Design review of a minibinder against a VCBS repeat-containing protein

The target was a VCBS repeat-containing protein from a Chitinophagaceae bacterium, possibly a single domain of it.

Target sequence: MIDARLNNNRVKGFSEQRLPESMYELFDFVDDNKQVKQLGRGDYYLIGKRYKISDNTIGLLMFGSDDKISTSSQLFVWDIKAGKIVQTVYLAASYGDEEGFSNAISYLEDVNGDKKMDIVNITCSSDYSSKKKYQVASTIYVFNGQRFIATKQKADLKKYPAQCK

Starting binder sequence: MEDEEKKKKREEAKRKLVEKMLKIVDEEDSEDLEELKELIEELPKDDPEDMREKMKVEIVDLMSNGFPPEKVEKFYKLFKEMVKIS

In silico complex, binder last:
């Protein structure tokens, strides 16, 4: 389970020390919409685990925080032969204010039997003006050989429980 | 002849950079870094631009293996210098 919530001012599975700002440029890339993506200079980042996605693709986990109200965990997807980042996938996020909250987590495992890592992303949210206690949404991403693509499949919440606290 | 002497000085500078980069990796006493050591040794022989993105992944991955960030940053600066003189 990939999480972005802090526990005793720490996030499990990430570096204890922050990524130096001189190294932020390593994560610059151009996405499919030809938009330049960069790490935020007002944020801090912690490097997490490396994942083998396929023979030509790795994922590098990155925790980020605005040091205020927002935390996230992103997977940077690298194409080895092309030598570039092709995608980021938000695996976890935590945000809260006076009007509501949102908490997303992910499970990383093979869910379709293709022996490749898939992503089960689950978001729990509450709008404090709403009388509903929680809303839960899920997205399953599968790797298509080059990048992760969202599917229409719903997650089994008994197997992949949400984190609403 | 002038080009030959400049080439020798540049190759010597590359060897010194390789030695510094290998020293940083060796100080962490990890056997899991043999692929990184091989990539570092290939830099003077190959065009570092061709290995650039692979090396960037390995540099960032050092922090995932528990390398101190200041050592990883020093390694990255040495790699950038290697790319410049290549």
């Amino acid at each position: 389970m990939i999480d972005a919530r802090l526990n005793n001012n720490r996030v499990k599975g990430f570096s204890e020390q922050r990524l130096p700002e001189s190294m932020y440029e390593l994560f610059d890339f151009v996405d499919d919409n030809k938009q330049v993506k960069q790490l935020g200079r007002g944020d801090y980042y912690l490097i997490g685990k490396r994942y083998k996605i396929s023979d030509n693709t790795i994922g590098l986990l990155m925790f980020g925080s605005d040091d205020k109200i927002s935390t996230s965990s992103q997977l940077f997807v690298w194409d080895i032969k092309a030598g570039k980042i092709v995608q980021t996938v938000y695996l976890a996020a935590s945000y809260g204010d006076e009007e509501g909250f949102s908490n997303a987590i992910s499970y990383l495992e093979d869910v379709n039997g293709d022996k490749k890592m898939d992503i089960v992303n689950i978001t729990c949210s509450s709008d404090y003006s709403s009388k509903k206690k929680y809303q839960v949404a899920s997205t399953i991403y599968v790797f298509n050989g080059q990048r992760f693509i969202a599917t229409k499949q719903k997650a089994d919440l008994k197997k992949y429980p949400a984190q609403c606290k | 002849m002038e080009d030959e002497e400049k080439k020798k000085k540049r190759e010597e500078a590359k060897r010194k950079l390789v030695e510094k980069m290998l020293k940083i990796v060796d100080e962490e006493d990890s056997e899991d870094l043999e692929e990184l050591k091989e990539l570092i040794e290939e830099l003077p022989k190959d065009d570092p631009e061709d290995m650039r993105e692979k090396m960037k992944v390995e540099i960032v991955d050092l922090m995932s293996n528990g390398f101190p960030p200041e050592k990883v940053e020093k390694f990255y600066k040495l790699f950038k210098e290697m790319v410049k003189i290549s």

All structures and outcomes were computed, not measured in experiments.

Trial 1. With the starting design as the reference, binder lysine 54 was swapped to tyrosine and lysine 80 to arginine. Lys54 had no lasting target contact, while Lys80 formed a salt bridge with target Glu25. The pair was predicted to impair binding. The variant could not be placed reliably, leaving it unclear whether the new ring or arginine's different shape was responsible.

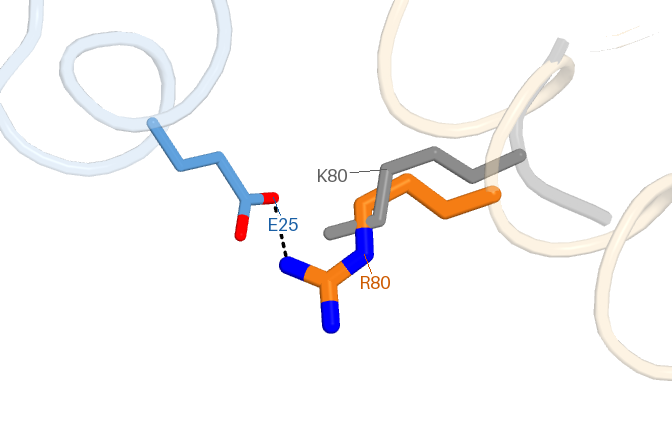
Binder lysine 80 to arginine, with the old side chain in gray, the new one in orange and target Glu25 in blue. Dashes in these pictures mark polar contacts in a single prediction; the text counts only contacts that most of the models share.

Trial 2. Glutamate 53 went to proline and lysine 56 to valine, both in the binder's third helix. Glu53 had rested against target Gly83, and Lys56 against target Leu26. The modelled interaction was essentially unchanged, so the reference stayed. Pro53 reached target Ile80 as well as Gly83, while Val56 traded Leu26 for target Trp78, which binder Val57 no longer touched. The gains and losses may have cancelled.

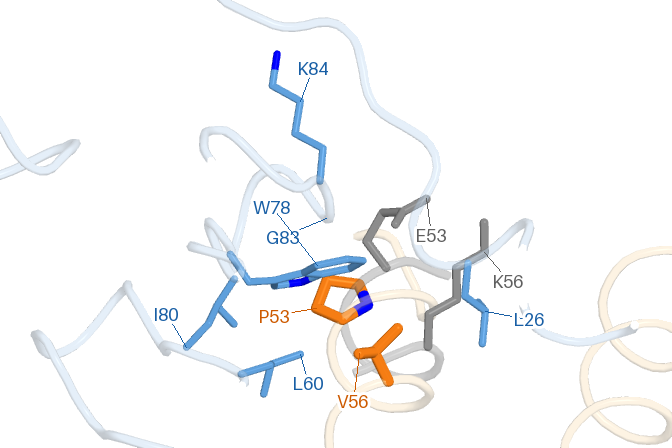
Binder glutamate 53 to proline and lysine 56 to valine, near target Leu26, Trp78, Ile80 and Gly83.

Trial 3. In the binder's fourth helix, glutamate 73 went to leucine and tyrosine 76 to glycine. Glu73 had touched target Pro20 and hydrogen-bonded to Ser22. Tyr76 had lain against target Met23, Glu25 and Leu26, with a hydrogen bond to Glu25. The modelled interaction became much weaker, and no dependable complex emerged. Losing the ring and both hydrogen-bonding groups probably contributed, and glycine may also have loosened the helix.

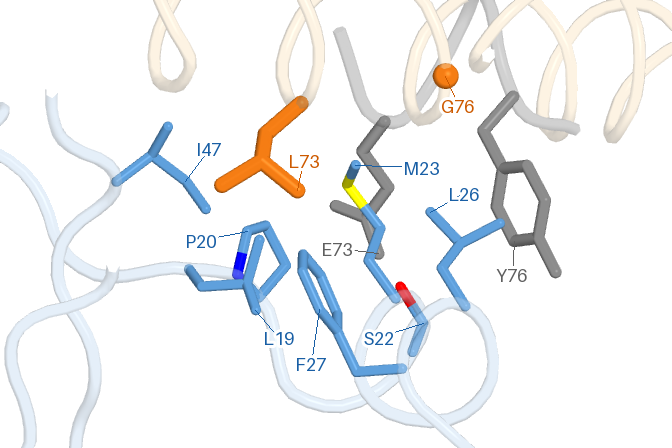
Binder glutamate 73 to leucine and tyrosine 76 to glycine, overlaid on the reference pose near target Pro20, Ser22, Met23 and Leu26.

Trial 4. Binder aspartate 61, salt-bridged to target Arg50, was swapped to glutamate, and tyrosine 76, hydrogen-bonded to target Glu25, to phenylalanine. These swaps were predicted to impair binding and left the binder's placement uncertain. Glutamate may have put its charge too far out, or the missing tyrosine hydroxyl may have mattered.

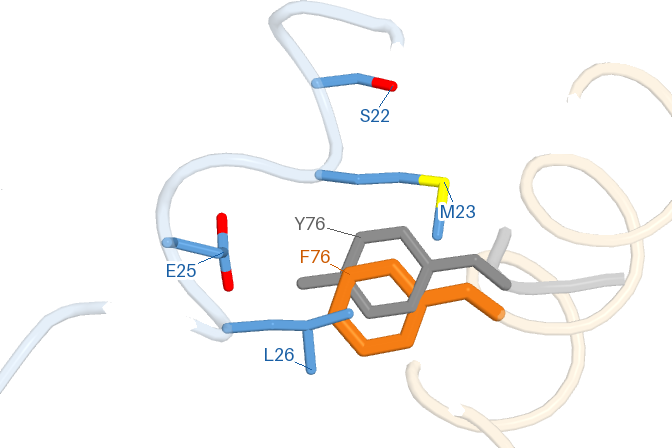
Binder tyrosine 76 to phenylalanine, with target Ser22, Met23, Glu25 and Leu26.

Trial 5. The swaps were lysine 54 to glutamine and glutamate 73 to leucine. Only Glu73 had held steady contacts, with target Pro20 and Ser22. A large loss of binding was predicted, with no clear docking arrangement. The leucine, shared with trial 3, was the likelier cause, since its side chain cannot hydrogen-bond to serine.

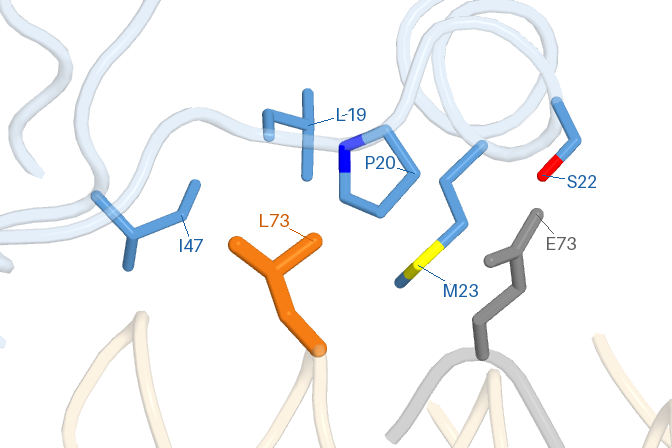
Binder glutamate 73 to leucine, overlaid on the reference pose near target Pro20, Ser22 and Met23.

Trial 6. Binder tyrosine 76 went to alanine and lysine 80 to leucine. Both had engaged target Glu25, and the tyrosine also covered target Met23 and Leu26. The modelled interaction weakened sharply. No trustworthy contacts could be read, but neither new side chain could offer Glu25 a polar partner, and alanine probably left a gap.

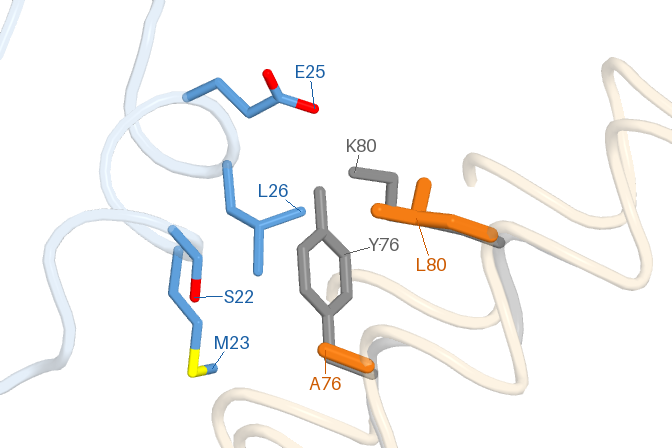
Binder tyrosine 76 to alanine and lysine 80 to leucine, with target Met23, Glu25 and Leu26.

Trial 7. Methionine 51, which had no regular target partner, was swapped to asparagine, and glutamate 53, against target Gly83, to isoleucine. The pair was predicted to improve binding and became the reference. Asn51 stayed out of contact, while Ile53 touched target Ile80 and Gly83. Binder Val57 gained target Arg50, though binder Met63 and Pro69 lost target Leu19 and Pro20, respectively. Removing a charge near the nonpolar Ile80 may have helped, but similar contacts had brought no net gain in trial 2.

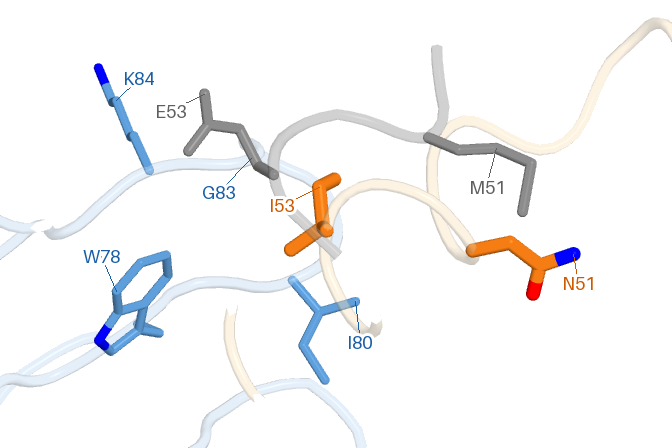
Binder glutamate 53 to isoleucine and methionine 51 to asparagine, with target Trp78, Ile80 and Gly83.

Trial 8. Isoleucine 53, against target Ile80 and Gly83, went to valine, and glutamate 73, at target Pro20 and Ser22, to leucine. The modelled interaction was far weaker, with no settled pose. Every variant carrying Leu73 had fared badly, which pointed to the loss of Glu73 without clearing the valine.

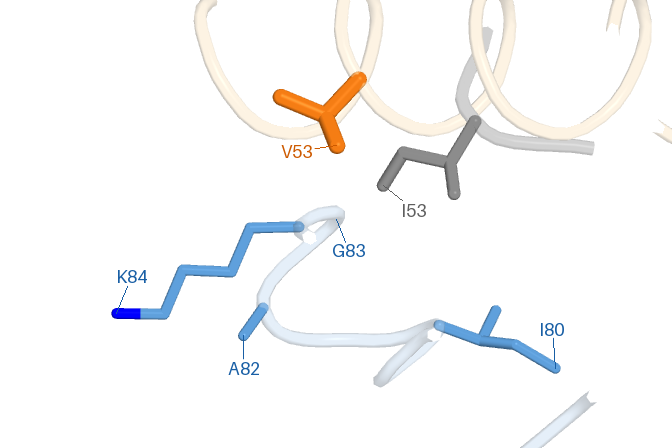
Binder isoleucine 53 to valine, near target Ile80 and Gly83.

Trial 9. The binder's lysine 56 and valine 60 each went to alanine, and lysine 80 to methionine. Lys56 had touched target Leu26 and Trp78, Val60 had sat among target Phe27, Ile47 and Leu60, and Lys80 had paired with target Glu25. Together the swaps were predicted to impair binding. The pose was uncertain, but reduced hydrophobic packing and the missing positive charge were both plausible causes.

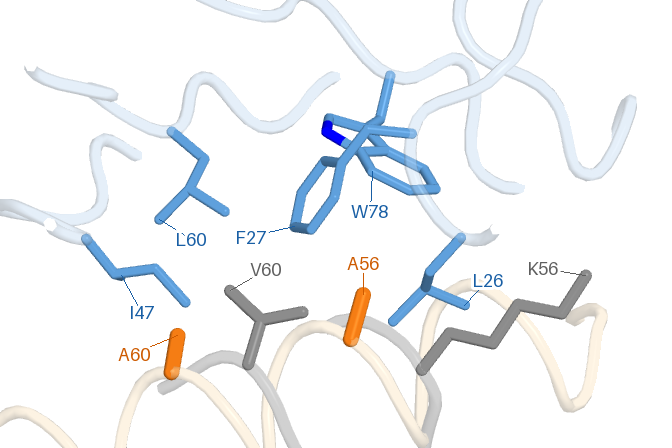
Binder valine 60 to alanine and lysine 56 to alanine, with target Leu26, Phe27, Ile47, Leu60 and Trp78.

Trial 10. Glutamate 58 went to lysine, glutamate 73 to valine and lysine 80 to glutamate. Binder Glu58 and Lys80 had formed salt bridges with target Arg50 and Glu25, respectively, and Glu73 had met target Pro20 and Ser22. The modelled interaction became much weaker, without a reliable complex. Both charge reversals probably turned attraction into repulsion, and valine could not preserve the hydrogen bond.

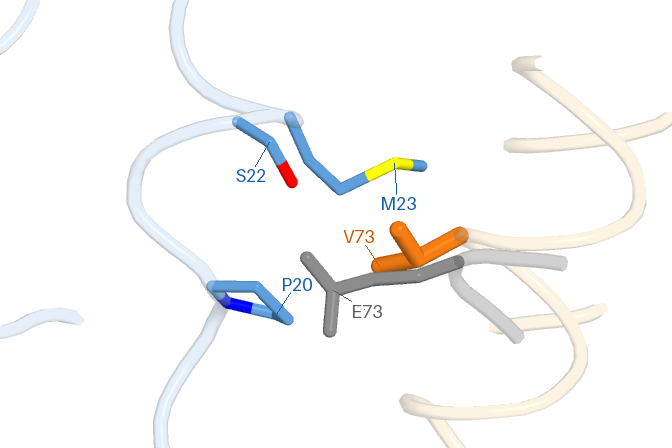
Binder glutamate 73 to valine, with target Pro20, Ser22 and Met23.

Trial 11. Binder methionine 1, in a loop without steady target contact, was swapped to histidine, and aspartate 50, which grazed target Ile80, to isoleucine. This was predicted to impair binding severely. No convincing pose was found, and the sparse original contacts did not explain the loss.

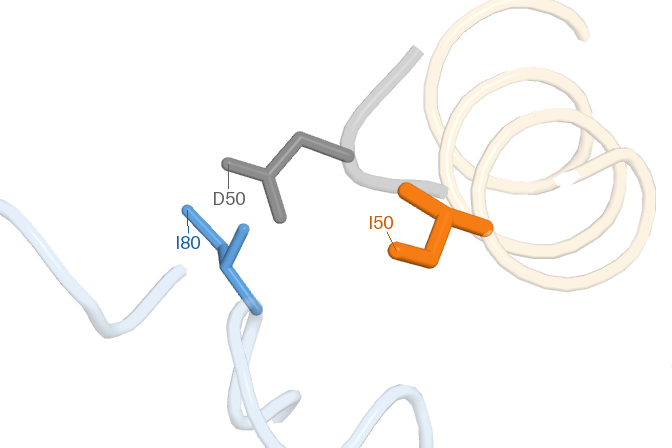
Binder aspartate 50 to isoleucine, overlaid on the reference pose beside target Ile80.

Trial 12. Isoleucine 53 went to glycine, methionine 63 to leucine and proline 69 to glutamate. Ile53 had touched target Ile80 and Gly83; Met63, target Gln17, Pro20 and Ile47; and Pro69, target Gln17. The modelled interaction grew stronger, and all three swaps were kept. Gly53 only brushed the former partners, Leu63 met target Leu19, and Glu69 touched target Pro20 and made a backbone hydrogen bond to Gln17. Binder Phe67 also gained a backbone hydrogen bond to that glutamine, and binder Lys56 bonded to the backbone of target Gly83. These bonds may have outweighed the reduced packing at position 53.

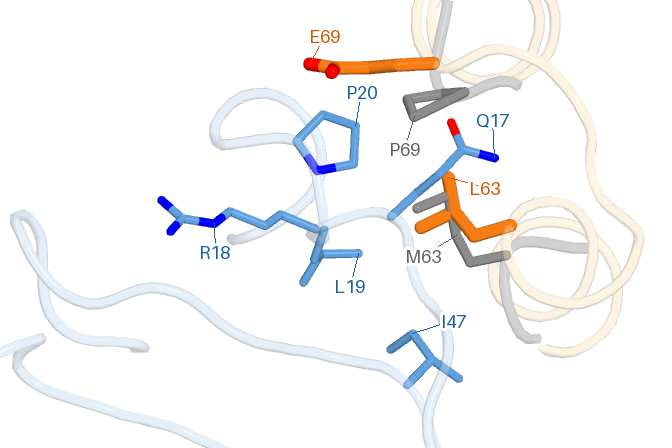
Binder methionine 63 to leucine and proline 69 to glutamate, with target Gln17, Leu19, Pro20 and Ile47.

Trial 13. Serine 64, in faint contact with target Ser15 and Ile47, went to alanine, and glutamate 69, at target Gln17 and Pro20, to arginine. Binding was predicted to improve, making this the reference. Ala64 settled against target Ile47, while Arg69 kept the earlier contacts and added packing against target Gln17. A methyl group suits an isoleucine neighbour, but either swap could have supplied the gain.

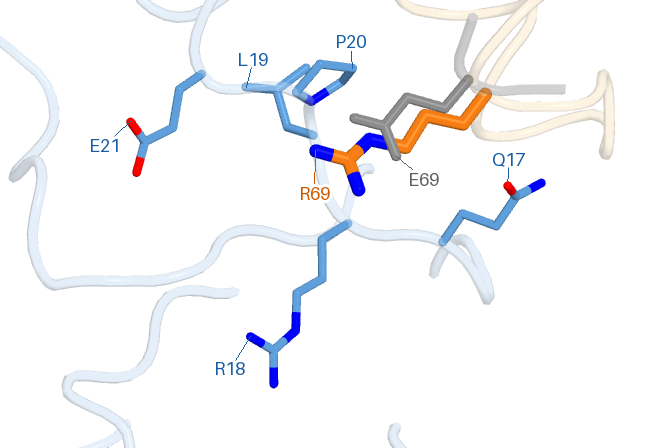
Binder glutamate 69 to arginine, near target Gln17, Pro20 and Glu21.

Trial 14. Binder tyrosine 76 went to lysine and lysine 80 to arginine. Both had bonded to target Glu25, with the ring also lying on target Met23 and Leu26. The modelled interaction weakened greatly, and the binder had no well-defined position. Positive charge near Glu25 apparently could not replace the tyrosine, although Arg80 may have shared the blame.

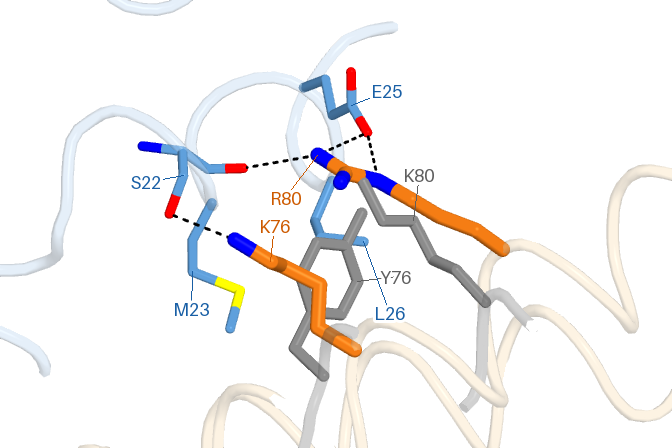
Binder tyrosine 76 to lysine and lysine 80 to arginine, with target Met23, Glu25 and Leu26.

Trial 15. The swaps were glutamate 49 to leucine, aspartate 61 to glutamate and phenylalanine 67 to aspartate. Glu49 had skimmed target Ile80, Lys81 and Ala82, Asp61 had paired with target Arg50, and Phe67 had made a backbone hydrogen bond to target Gln17. They were predicted to impair binding heavily. Without a credible pose the cause remained open, though Glu61 had also featured in the loss in trial 4.

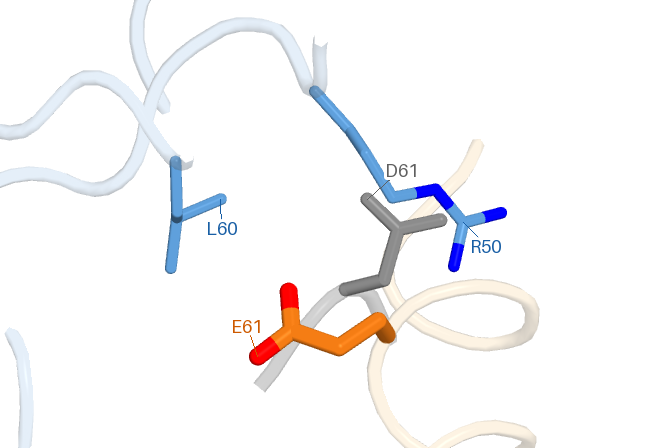
Binder aspartate 61 to glutamate, overlaid on the reference pose with target Arg50 and Leu60.

Trial 16. Binder glutamate 58 went to glutamine, phenylalanine 67 to tyrosine and lysine 80 to aspartate. Their respective target partners had been Arg50, Gln17 and Glu25. A far weaker modelled interaction followed. None of the new residues held a steady contact. Binder Leu63 gained target Met23, but Val57 lost target Trp78 and Arg69 lost its hydrogen bond to target Gln17. The broken salt bridges and hydrogen bonds probably explained much of the decline.

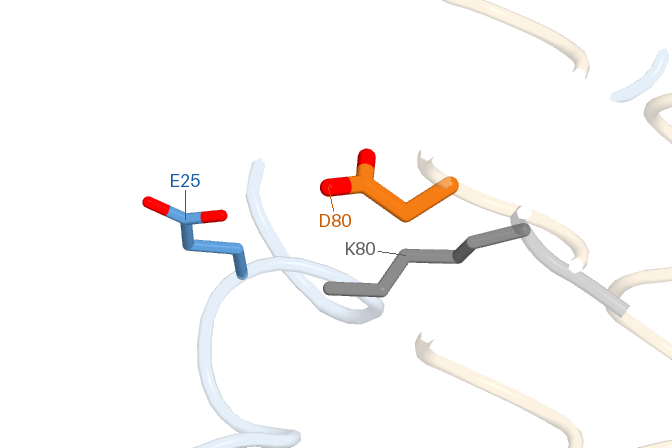
Binder lysine 80 to aspartate, with target Glu25.

Trial 17. Lysine 54, by now against target Ile80, was swapped to leucine, and aspartate 61, salt-bridged to target Arg50, to glutamine. The pair was predicted to improve binding and was kept. Leu54 lightly touched target Arg50, Ile58 and Ile80. Gln61 lay against target Arg50 and Leu60 and hydrogen-bonded to the backbone of target Gly48. Binder Leu63 gained target Ile47, while Val57 lost target Arg50. Glutamine's amide can donate a hydrogen bond where glutamate's carboxylate cannot, which may explain their different results, though neither was tested alone.

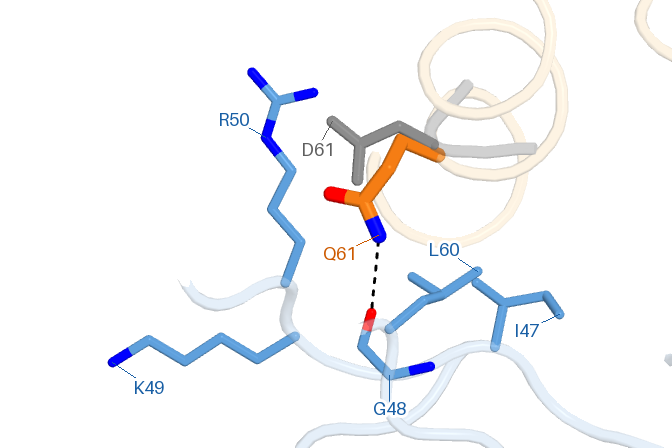
Binder aspartate 61 to glutamine, near target Gly48, Arg50 and Leu60.

The design from trial 17 was the best overall, with a confidently modelled interface and far stronger predicted binding than the start. It carried Asn51, Gly53, Leu54, Gln61, Leu63, Ala64 and Arg69.

Final binder sequence: MEDEEKKKKREEAKRKLVEKMLKIVDEEDSEDLEELKELIEELPKDDPEDNRGLMKVEIVQLLANGFPREKVEKFYKLFKEMVKIS

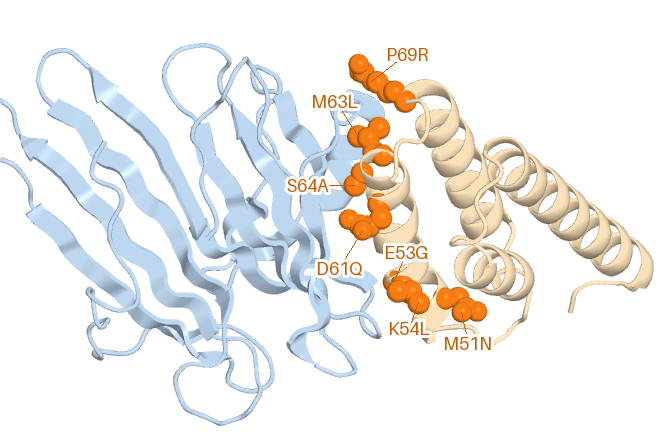
The final complex, with the target in pale blue, the binder in pale orange and side chains that differ from the start as orange spheres.

On the binder's fourth helix, the predictions favored keeping Val72 against target Met23, Glu73 bonded to target Ser22, Tyr76 across target Met23, Glu25 and Leu26, and Lys80 paired with target Glu25. Backbone hydrogen bonding to target Gln17 came with the gain from a set of swaps that removed Pro69, and arginine ended up in that place.

On the third helix, they favored nonpolar side chains at 57, 60, 63 and 64, covering target Trp78, Phe27, Leu60, Leu19 and Ile47. Polar residues framed this patch: Lys56 reached the backbone of target Gly83, Glu58 paired with target Arg50, and Gln61 reached the backbone of target Gly48. Position 53 did not need bulk.

The predictions disfavored variants with a nonpolar residue at 73, glutamate at 61, or any tested replacement of Glu58, Val60, Phe67, Tyr76 or Lys80, as well as His1 combined with Ile50. Because every trial combined swaps, these preferences were inferred rather than isolated.